Nanobody variants against a bacterial RelE/StbE toxin

The target was a bacterial type II toxin-antitoxin mRNA interferase of the RelE/StbE family: MAGYSIFFRKSVEKDLSGIPKKDVMKILGRIKDLENDPRPPGSEKLTGQERYRLRQRKYRIVYTIQDDELTVWIVTIGHGKDVYR

The starting binder was a nanobody, numbered sequentially along its chain: QVQLQESGGGLVQAGGSLRLSCTTSGFTFPIKSISWFRQAPGEEREFVGAINTNIDEIDYADSVEGRFTISRDNAKNTFYLQMNSLKTEDTAVYYCARPIFPGVIGRTEAFYDVWGQGTQVTVSS

Modelled complex:
Amino acid sequence: MAGYSIFFRKSVEKDLSGIPKKDVMKILGRIKDLENDPRPPGSEKLTGQERYRLRQRKYRIVYTIQDDELTVWIVTIGHGKDVYR
Amino acid sequence: QVQLQESGGGLVQAGGSLRLSCTTSGFTFPIKSISWFRQAPGEEREFVGAINTNIDEIDYADSVEGRFTISRDNAKNTFYLQMNSLKTEDTAVYYCARPIFPGVIGRTEAFYDVWGQGTQVTVSS
Repeated sequence: MAGYSIFFRKSVEKDLSGIPKKDVMKILGRIKDLENDPRPPGSEKLTGQERYRLRQRKYRIVYTIQDDELTVWIVTIGHGKDVYR
Repeated sequence: QVQLQESGGGLVQAGGSLRLSCTTSGFTFPIKSISWFRQAPGEEREFVGAINTNIDEIDYADSVEGRFTISRDNAKNTFYLQMNSLKTEDTAVYYCARPIFPGVIGRTEAFYDVWGQGTQVTVSS
């Protein structure tokens, strides 16, 4: 069933530490869906890097996909990015 | 049906030791990672420690580091929590849990989707 393995960069747990538990559970559920489809509706590929971004309510999940290894790495999680680009 | 079963709890005097077991069954593949949590009356579940044998990572809460040790048996169906130098504040129901993501261990219960029923540890002064 699951096609991709999910890994977190070490800083991701710290990213989650300031987020309410109910929101963390929803974020992790959204990440779980990437096991089956790493490019779901709403995923954006970010320019200049092999990075992708998903939105879960007011939060952004930035991740990378390594299709040859069937691996997704979660890179950062935070409140939506500011307009600073 | 997937199950985790804790055992080995009991009453022990402060300064003593106990070893808890978490036996896994019903899983298609051997579980390579689990976490231990504990819950005292009236409190939320508290992270104790976790082991991820996929990447040889073990993490302990500050309150137990140096006193508790997590390990796994050679048959790979049982995980252990060795608790030494027990204190009265270690009194709690202890749970083991399987992570949602096999390659990820985290310090909050939100990271885990299968839980055991718990085993009581009581440390008397």

The site combined a target strand, Ser5 to Phe8, with helices bearing hydrophobic Leu16, Leu28 and Ile31 and charged Glu13, Lys21 and Lys32. Every structure and binding effect here was computed, not measured. Each candidate carried replacements in the parent, meaning the best binder so far, and was compared with it.

The first candidate was Asn54→Arg + Gly103→Tyr + Ile105→Val. Asn54, in CDR2, had no steady contact; in CDR3, Gly103 grazed target Ile6 and Phe7, and Ile105 grazed Glu13. Put simply, this binder was predicted to stick far more tightly, and it became the parent. Arg54 and Tyr103 both lay against target Phe7, while Val105 remained peripheral. Covering that aromatic ring probably helped.

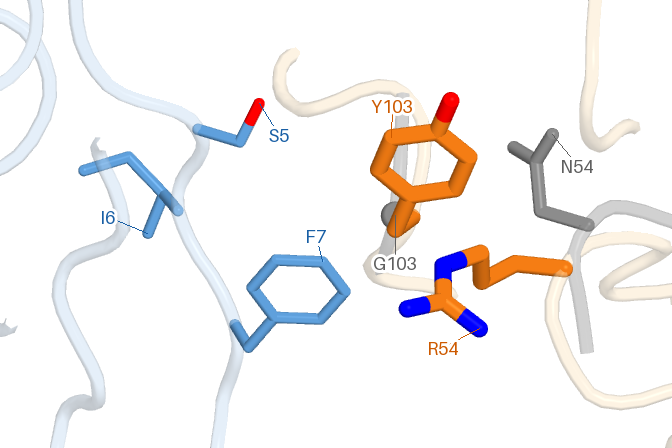
Gly103→Tyr and Asn54→Arg, with old side chains gray, new ones orange, and target Ser5, Ile6 and Phe7 blue. Here and below, any dashes link polar atoms that lie close in one sampled model; some don't hold up in repeat predictions, and the text doesn't count them.

Next came Phe101→Met + Phe111→Leu. Phe101 had nestled among target Ile6, Phe8, Leu28, Ile31 and Lys32, and Phe111 against Phe8, Glu13 and Leu16. The variant was expected to bind about as well as the parent, which stayed. Met101 kept all but Leu28, while Leu111 met Phe8 and Leu28, so together these hydrophobic substitutes apparently sufficed.

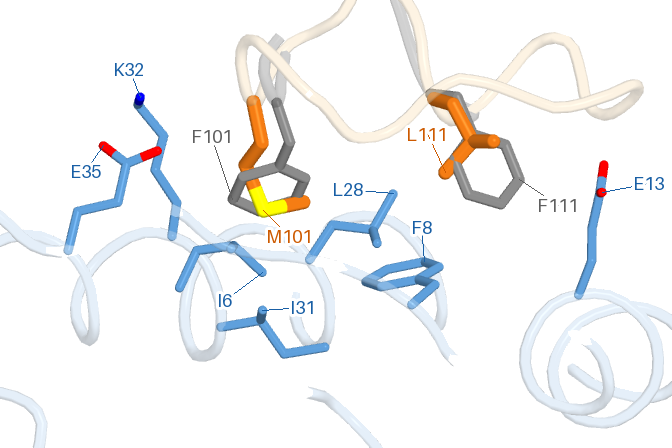
Phe101→Met and Phe111→Leu with target Ile6, Phe8, Leu28 and Ile31.

In Val104→Ile + Val105→Leu, the first valine had rested on target Phe7 and Phe8, and the second had brushed Glu13. The pair neither helped nor hurt predicted binding and was set aside. Ile104 added target Ile6, but Leu105 found no partner and Phe101 lost Phe8, perhaps an even trade.

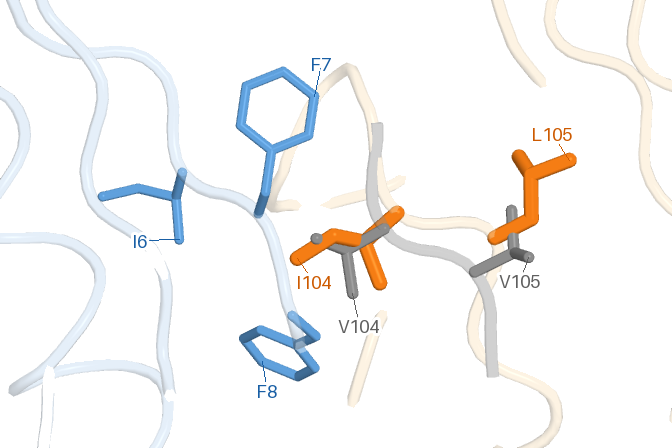
Val104→Ile and Val105→Leu with target Ile6, Phe7 and Phe8.

Glu57→Tyr + Phe111→Lys changed a CDR2 residue salt-bridged to target Lys10 and the ring touching Phe8, Glu13 and Leu16. The computed verdict was much worse binding. No reliable pose emerged, but a charge in a hydrophobic patch and the loss of a salt bridge were both plausible costs.

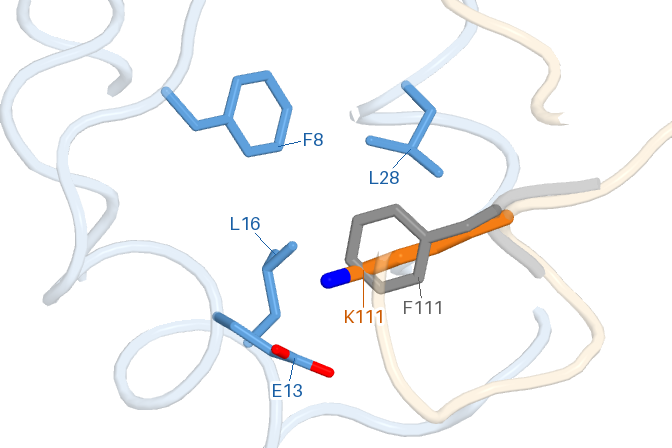
Phe111→Lys laid onto the parent's pose, with target Phe8, Glu13, Leu16 and Leu28.

With Gly106→Ser + Tyr112→His, the glycine had skimmed target Glu13 and the tyrosine had no lasting contact. Engagement was predicted to intensify, making this the parent. Ser106 and Thr108 now hydrogen-bonded to Glu13 in place of Arg107's backbone, and Phe111 reached target Leu28. That rearrangement may explain the gain, since His112 had no steady partner either.

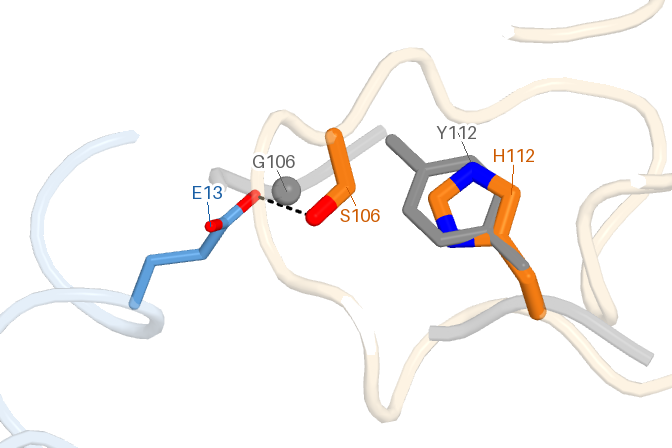
Gly106→Ser and Tyr112→His with target Glu13.

Arg54→Asn + Ser106→Ala + Thr108→Leu replaced both residues bonded to target Glu13, plus an arginine that by now lacked steady contact. In short, the binder was expected to stick as before, and the parent stayed. Leu108 leaned on target Glu13 and Leu16, and the backbones of binder residues 107 and 108 bonded to Glu13, seemingly compensating for the missing hydroxyls.

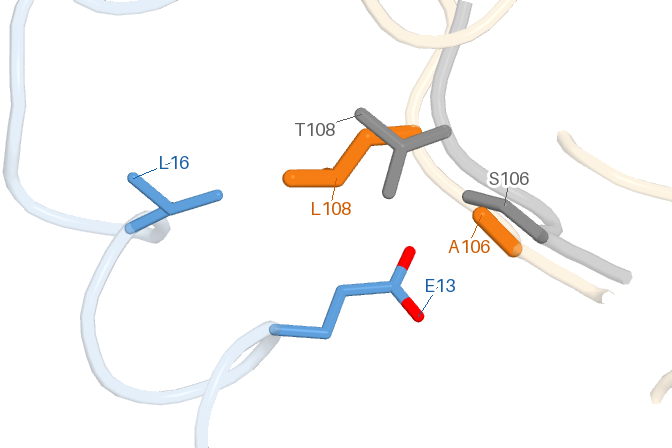
Thr108→Leu and Ser106→Ala with target Glu13 and Leu16.

In Arg54→Asn + Thr108→Leu + His112→Tyr, only the threonine had held the target, through Glu13. This variant was predicted to bind about as avidly as the parent and was not kept. Leu108 again met target Glu13 and Leu16, and Arg107's backbone bond returned, suggesting another balanced exchange.

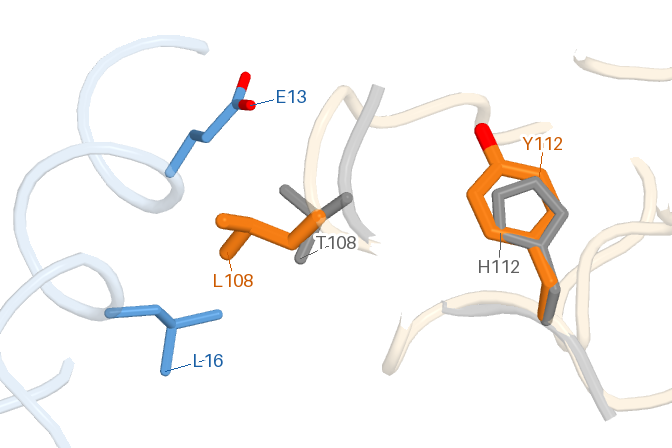
Thr108→Leu and His112→Tyr with target Glu13 and Leu16.

Phe101→Met + Val104→Ala + Ser106→Thr altered the ring between the target's strand and helix, a valine on Phe8, and the serine bonded to Glu13. Together they badly hurt predicted binding, leaving no trustworthy pose. Met101 had been tolerated in another setting, so suspicion fell on the smaller Ala104, the branched Thr106, or the combination.

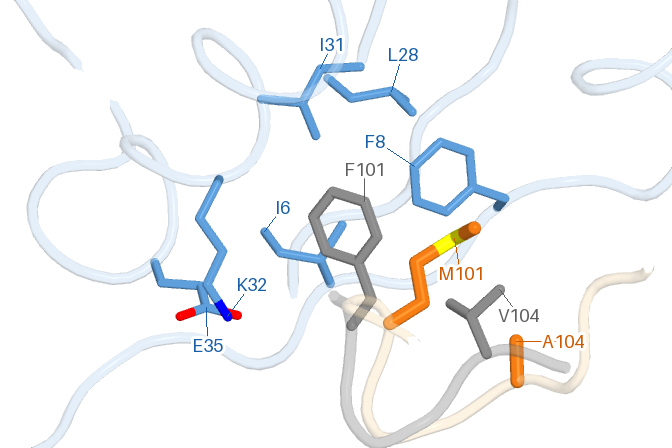
Phe101→Met and Val104→Ala laid onto the parent's pose, with target Ile6, Phe8, Leu28 and Ile31.

Then came Ile31→Pro + Tyr103→Gly + Ala110→Asp. The binder's Ile31, in CDR1, had no stable contact; Tyr103 covered target Ser5 and Phe7, and Ala110 grazed Val24, Met25 and Leu28. The verdict on modelled binding was a steep decline. Asp110 met target Met25 and salt-bridged Lys21, but Gly103 scarcely reached the strand. Uncovering Phe7 probably cost more than the bridge returned, though the new charge or the noncontacting proline could also have hurt.

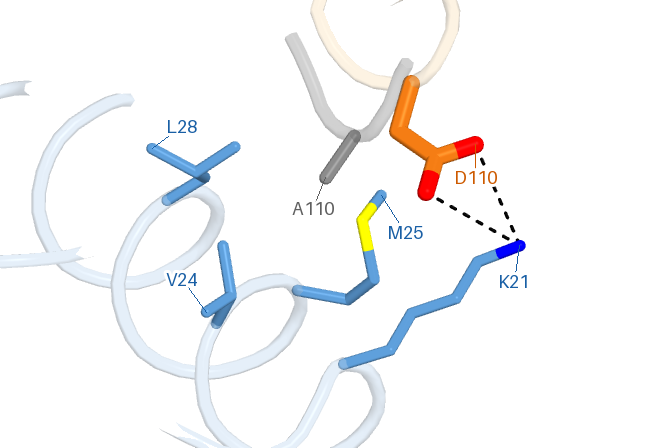
Ala110→Asp with target Lys21, Val24, Met25 and Leu28.

Before Ile100→Arg + Ser106→Gly + Phe111→Gly, Ile100 had held target Lys32 by packing and a backbone hydrogen bond, Ser106 had bonded to Glu13, and Phe111 had touched Phe8, Glu13, Leu16 and Leu28. Predicted engagement faded sharply, and the binder could not be placed with confidence. Glycine presumably left the hydrophobic patch bare, and Arg100 may have repelled Lys32.

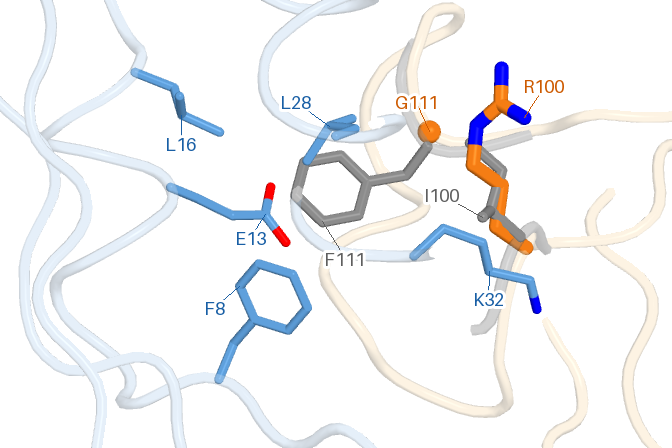
Phe111→Gly and Ile100→Arg laid onto the parent's pose, with target Phe8, Leu16, Leu28 and Lys32.

Arg107→Gly + Phe111→Gly changed the same ring and an arginine only brushing target Glu13. Put simply, the binder was predicted to stick far less tightly. Its pose was uncertain, but the missing ring was again the likeliest cause, perhaps compounded by a floppier loop.

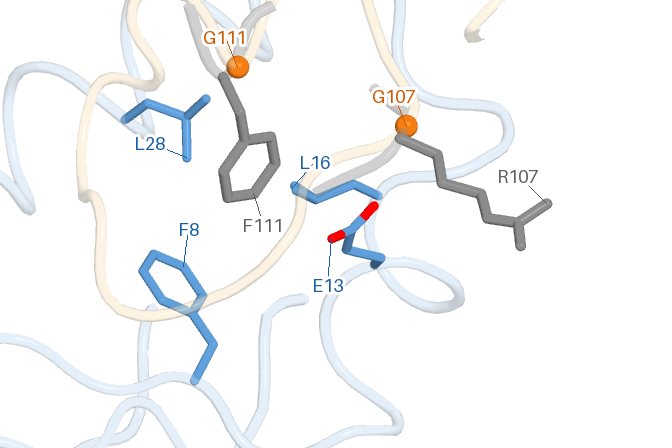
Phe111→Gly and Arg107→Gly laid onto the parent's pose, with target Phe8, Glu13, Leu16 and Leu28.

Ile100→Trp + Pro102→Asp + Phe111→Met involved that ring, the isoleucine on target Lys32, and a proline skimming Lys32 and Glu35. The variant was predicted to bind less avidly than the parent. Trp100 kept the backbone bond and met target Leu28 and Gly29, Asp102 held nothing, and Met111 retained only Phe8 and Leu28. Losing the Leu16 contact or proline's rigidity may have mattered.

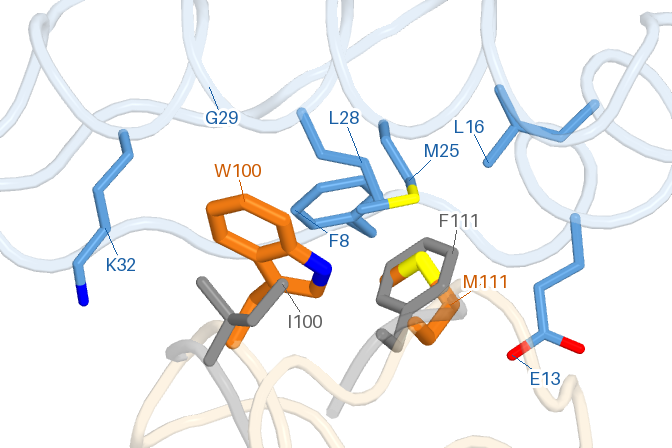
Phe111→Met and Ile100→Trp with target Phe8, Leu16, Leu28, Gly29 and Lys32.

Ile100→Gln + Ser106→Ala + Thr108→Leu revisited the contact with target Lys32 and both hydrogen bonds to Glu13. These replacements helped computed binding, and the candidate became the parent. Gln100 kept the backbone bond, Leu108 lay on target Glu13 and Leu16, Ala110 met Val24, and the backbones of Arg107 and Leu108 bonded to Glu13. The replacements at 106 and 108 had been neutral alongside Arg54→Asn, so gaining Gln100 or keeping Arg54 perhaps mattered; the contacts did not show why.

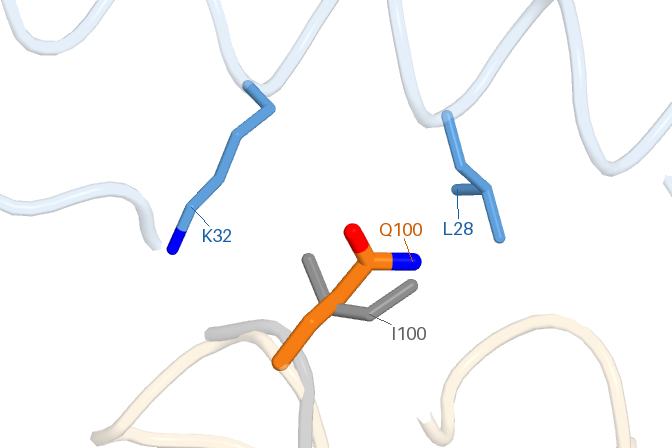
Ile100→Gln with target Leu28 and Lys32.

In Val105→Glu + Arg107→Asn + Ala110→Met, the valine had grazed target Glu13, the arginine's backbone had bonded to it, and the alanine had sat against Val24. The predicted verdict was greatly weakened binding, without a dependable pose. Glu105 may have repelled Glu13, or methionine may have crowded the target helix.

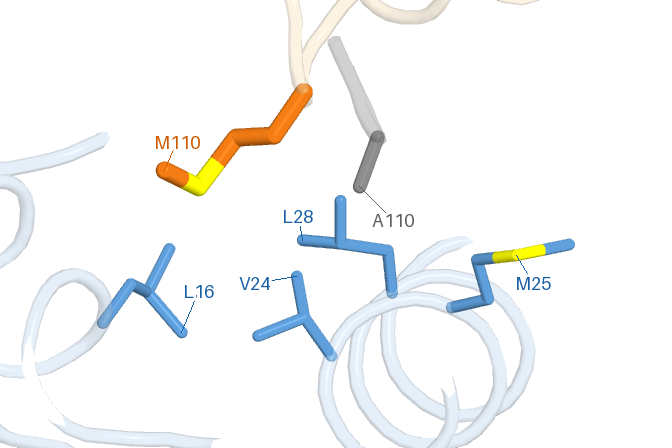
Ala110→Met laid onto the parent's pose, with target Leu16, Val24, Met25 and Leu28.

For Leu108→Tyr + Glu109→Asp + Phe111→Leu, the leucine had touched target Glu13 and Leu16, the glutamate had salt-bridged Lys21, and the ring had covered Phe8, Leu16 and Leu28. Engagement was expected to fade. Asp109 kept the bridge and Leu111 the hydrophobic partners, but Tyr108 lay against target Leu16, Ser17 and Lys21 without the backbone bond to Glu13, and Ala110 left Val24. The bulkier tyrosine possibly displaced the loop.

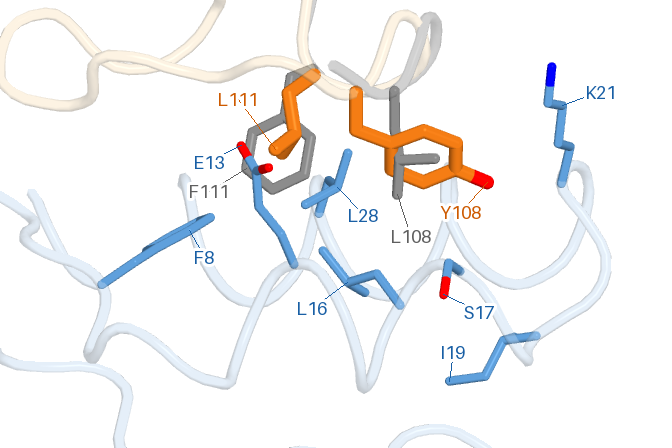
Phe111→Leu and Leu108→Tyr with target Phe8, Glu13, Leu16, Ser17 and Lys21.

Gln100→Ser + Phe101→Leu changed the residue bonded to target Lys32 and the ring among Ile6, Phe8, Leu28, Ile31 and Lys32. The pair severely hurt modelled binding, and no convincing pose remained. Leucine may have lacked the reach of phenylalanine or methionine, although serine's effect could not be separated.

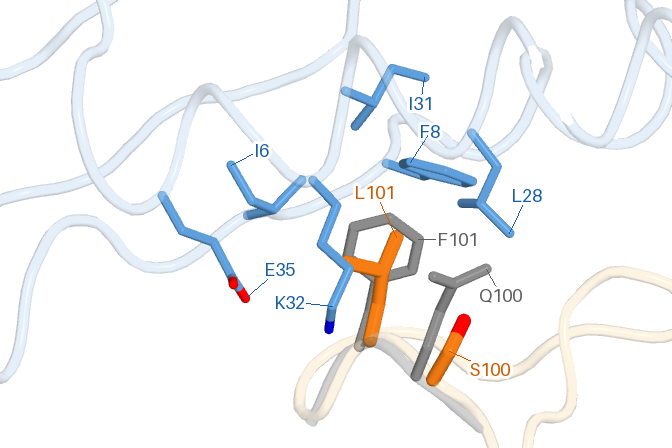
Phe101→Leu and Gln100→Ser laid onto the parent's pose, with target Ile6, Phe8, Leu28, Ile31 and Lys32.

The best design, predicted to bind far better than the start, carried Asn54→Arg + Ile100→Gln + Gly103→Tyr + Ile105→Val + Gly106→Ala + Thr108→Leu + Tyr112→His: QVQLQESGGGLVQAGGSLRLSCTTSGFTFPIKSISWFRQAPGEEREFVGAINTRIDEIDYADSVEGRFTISRDNAKNTFYLQMNSLKTEDTAVYYCARPQFPYVVARLEAFHDVWGQGTQVTVSS

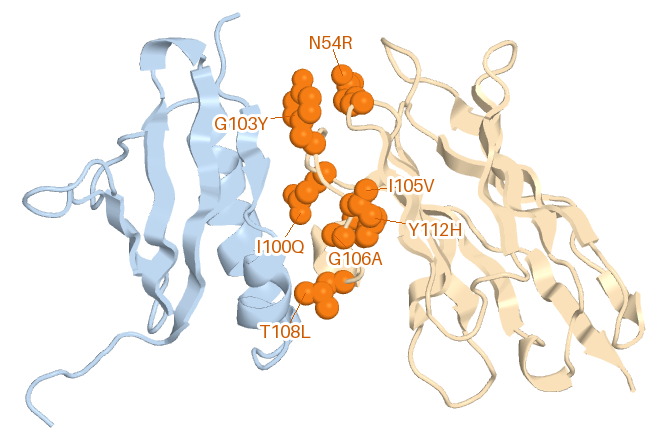
The final complex, with the target pale blue, the binder pale orange, and side chains differing from the start as orange spheres.

So what did this target want? The predictions favored a CDR3 with large hydrophobic side chains at 101 and 111, over target Phe8 and Leu28. Phenylalanine served at both, though methionine at 101 paired with leucine at 111 was tolerated. Around that core they favored Tyr103 on target Phe7, Leu108 on Leu16, a small Ala110 against Val24 and an acidic residue at 109 facing Lys21, with backbone hydrogen bonds to Glu13 and Lys32.

They disfavored candidates with glycine or lysine at 111, leucine at 101, shrunken side chains at 103 or 104, tyrosine at 108, or bulk or charge at 110. Because the replacements always came in groups, each of those preferences remained an inference.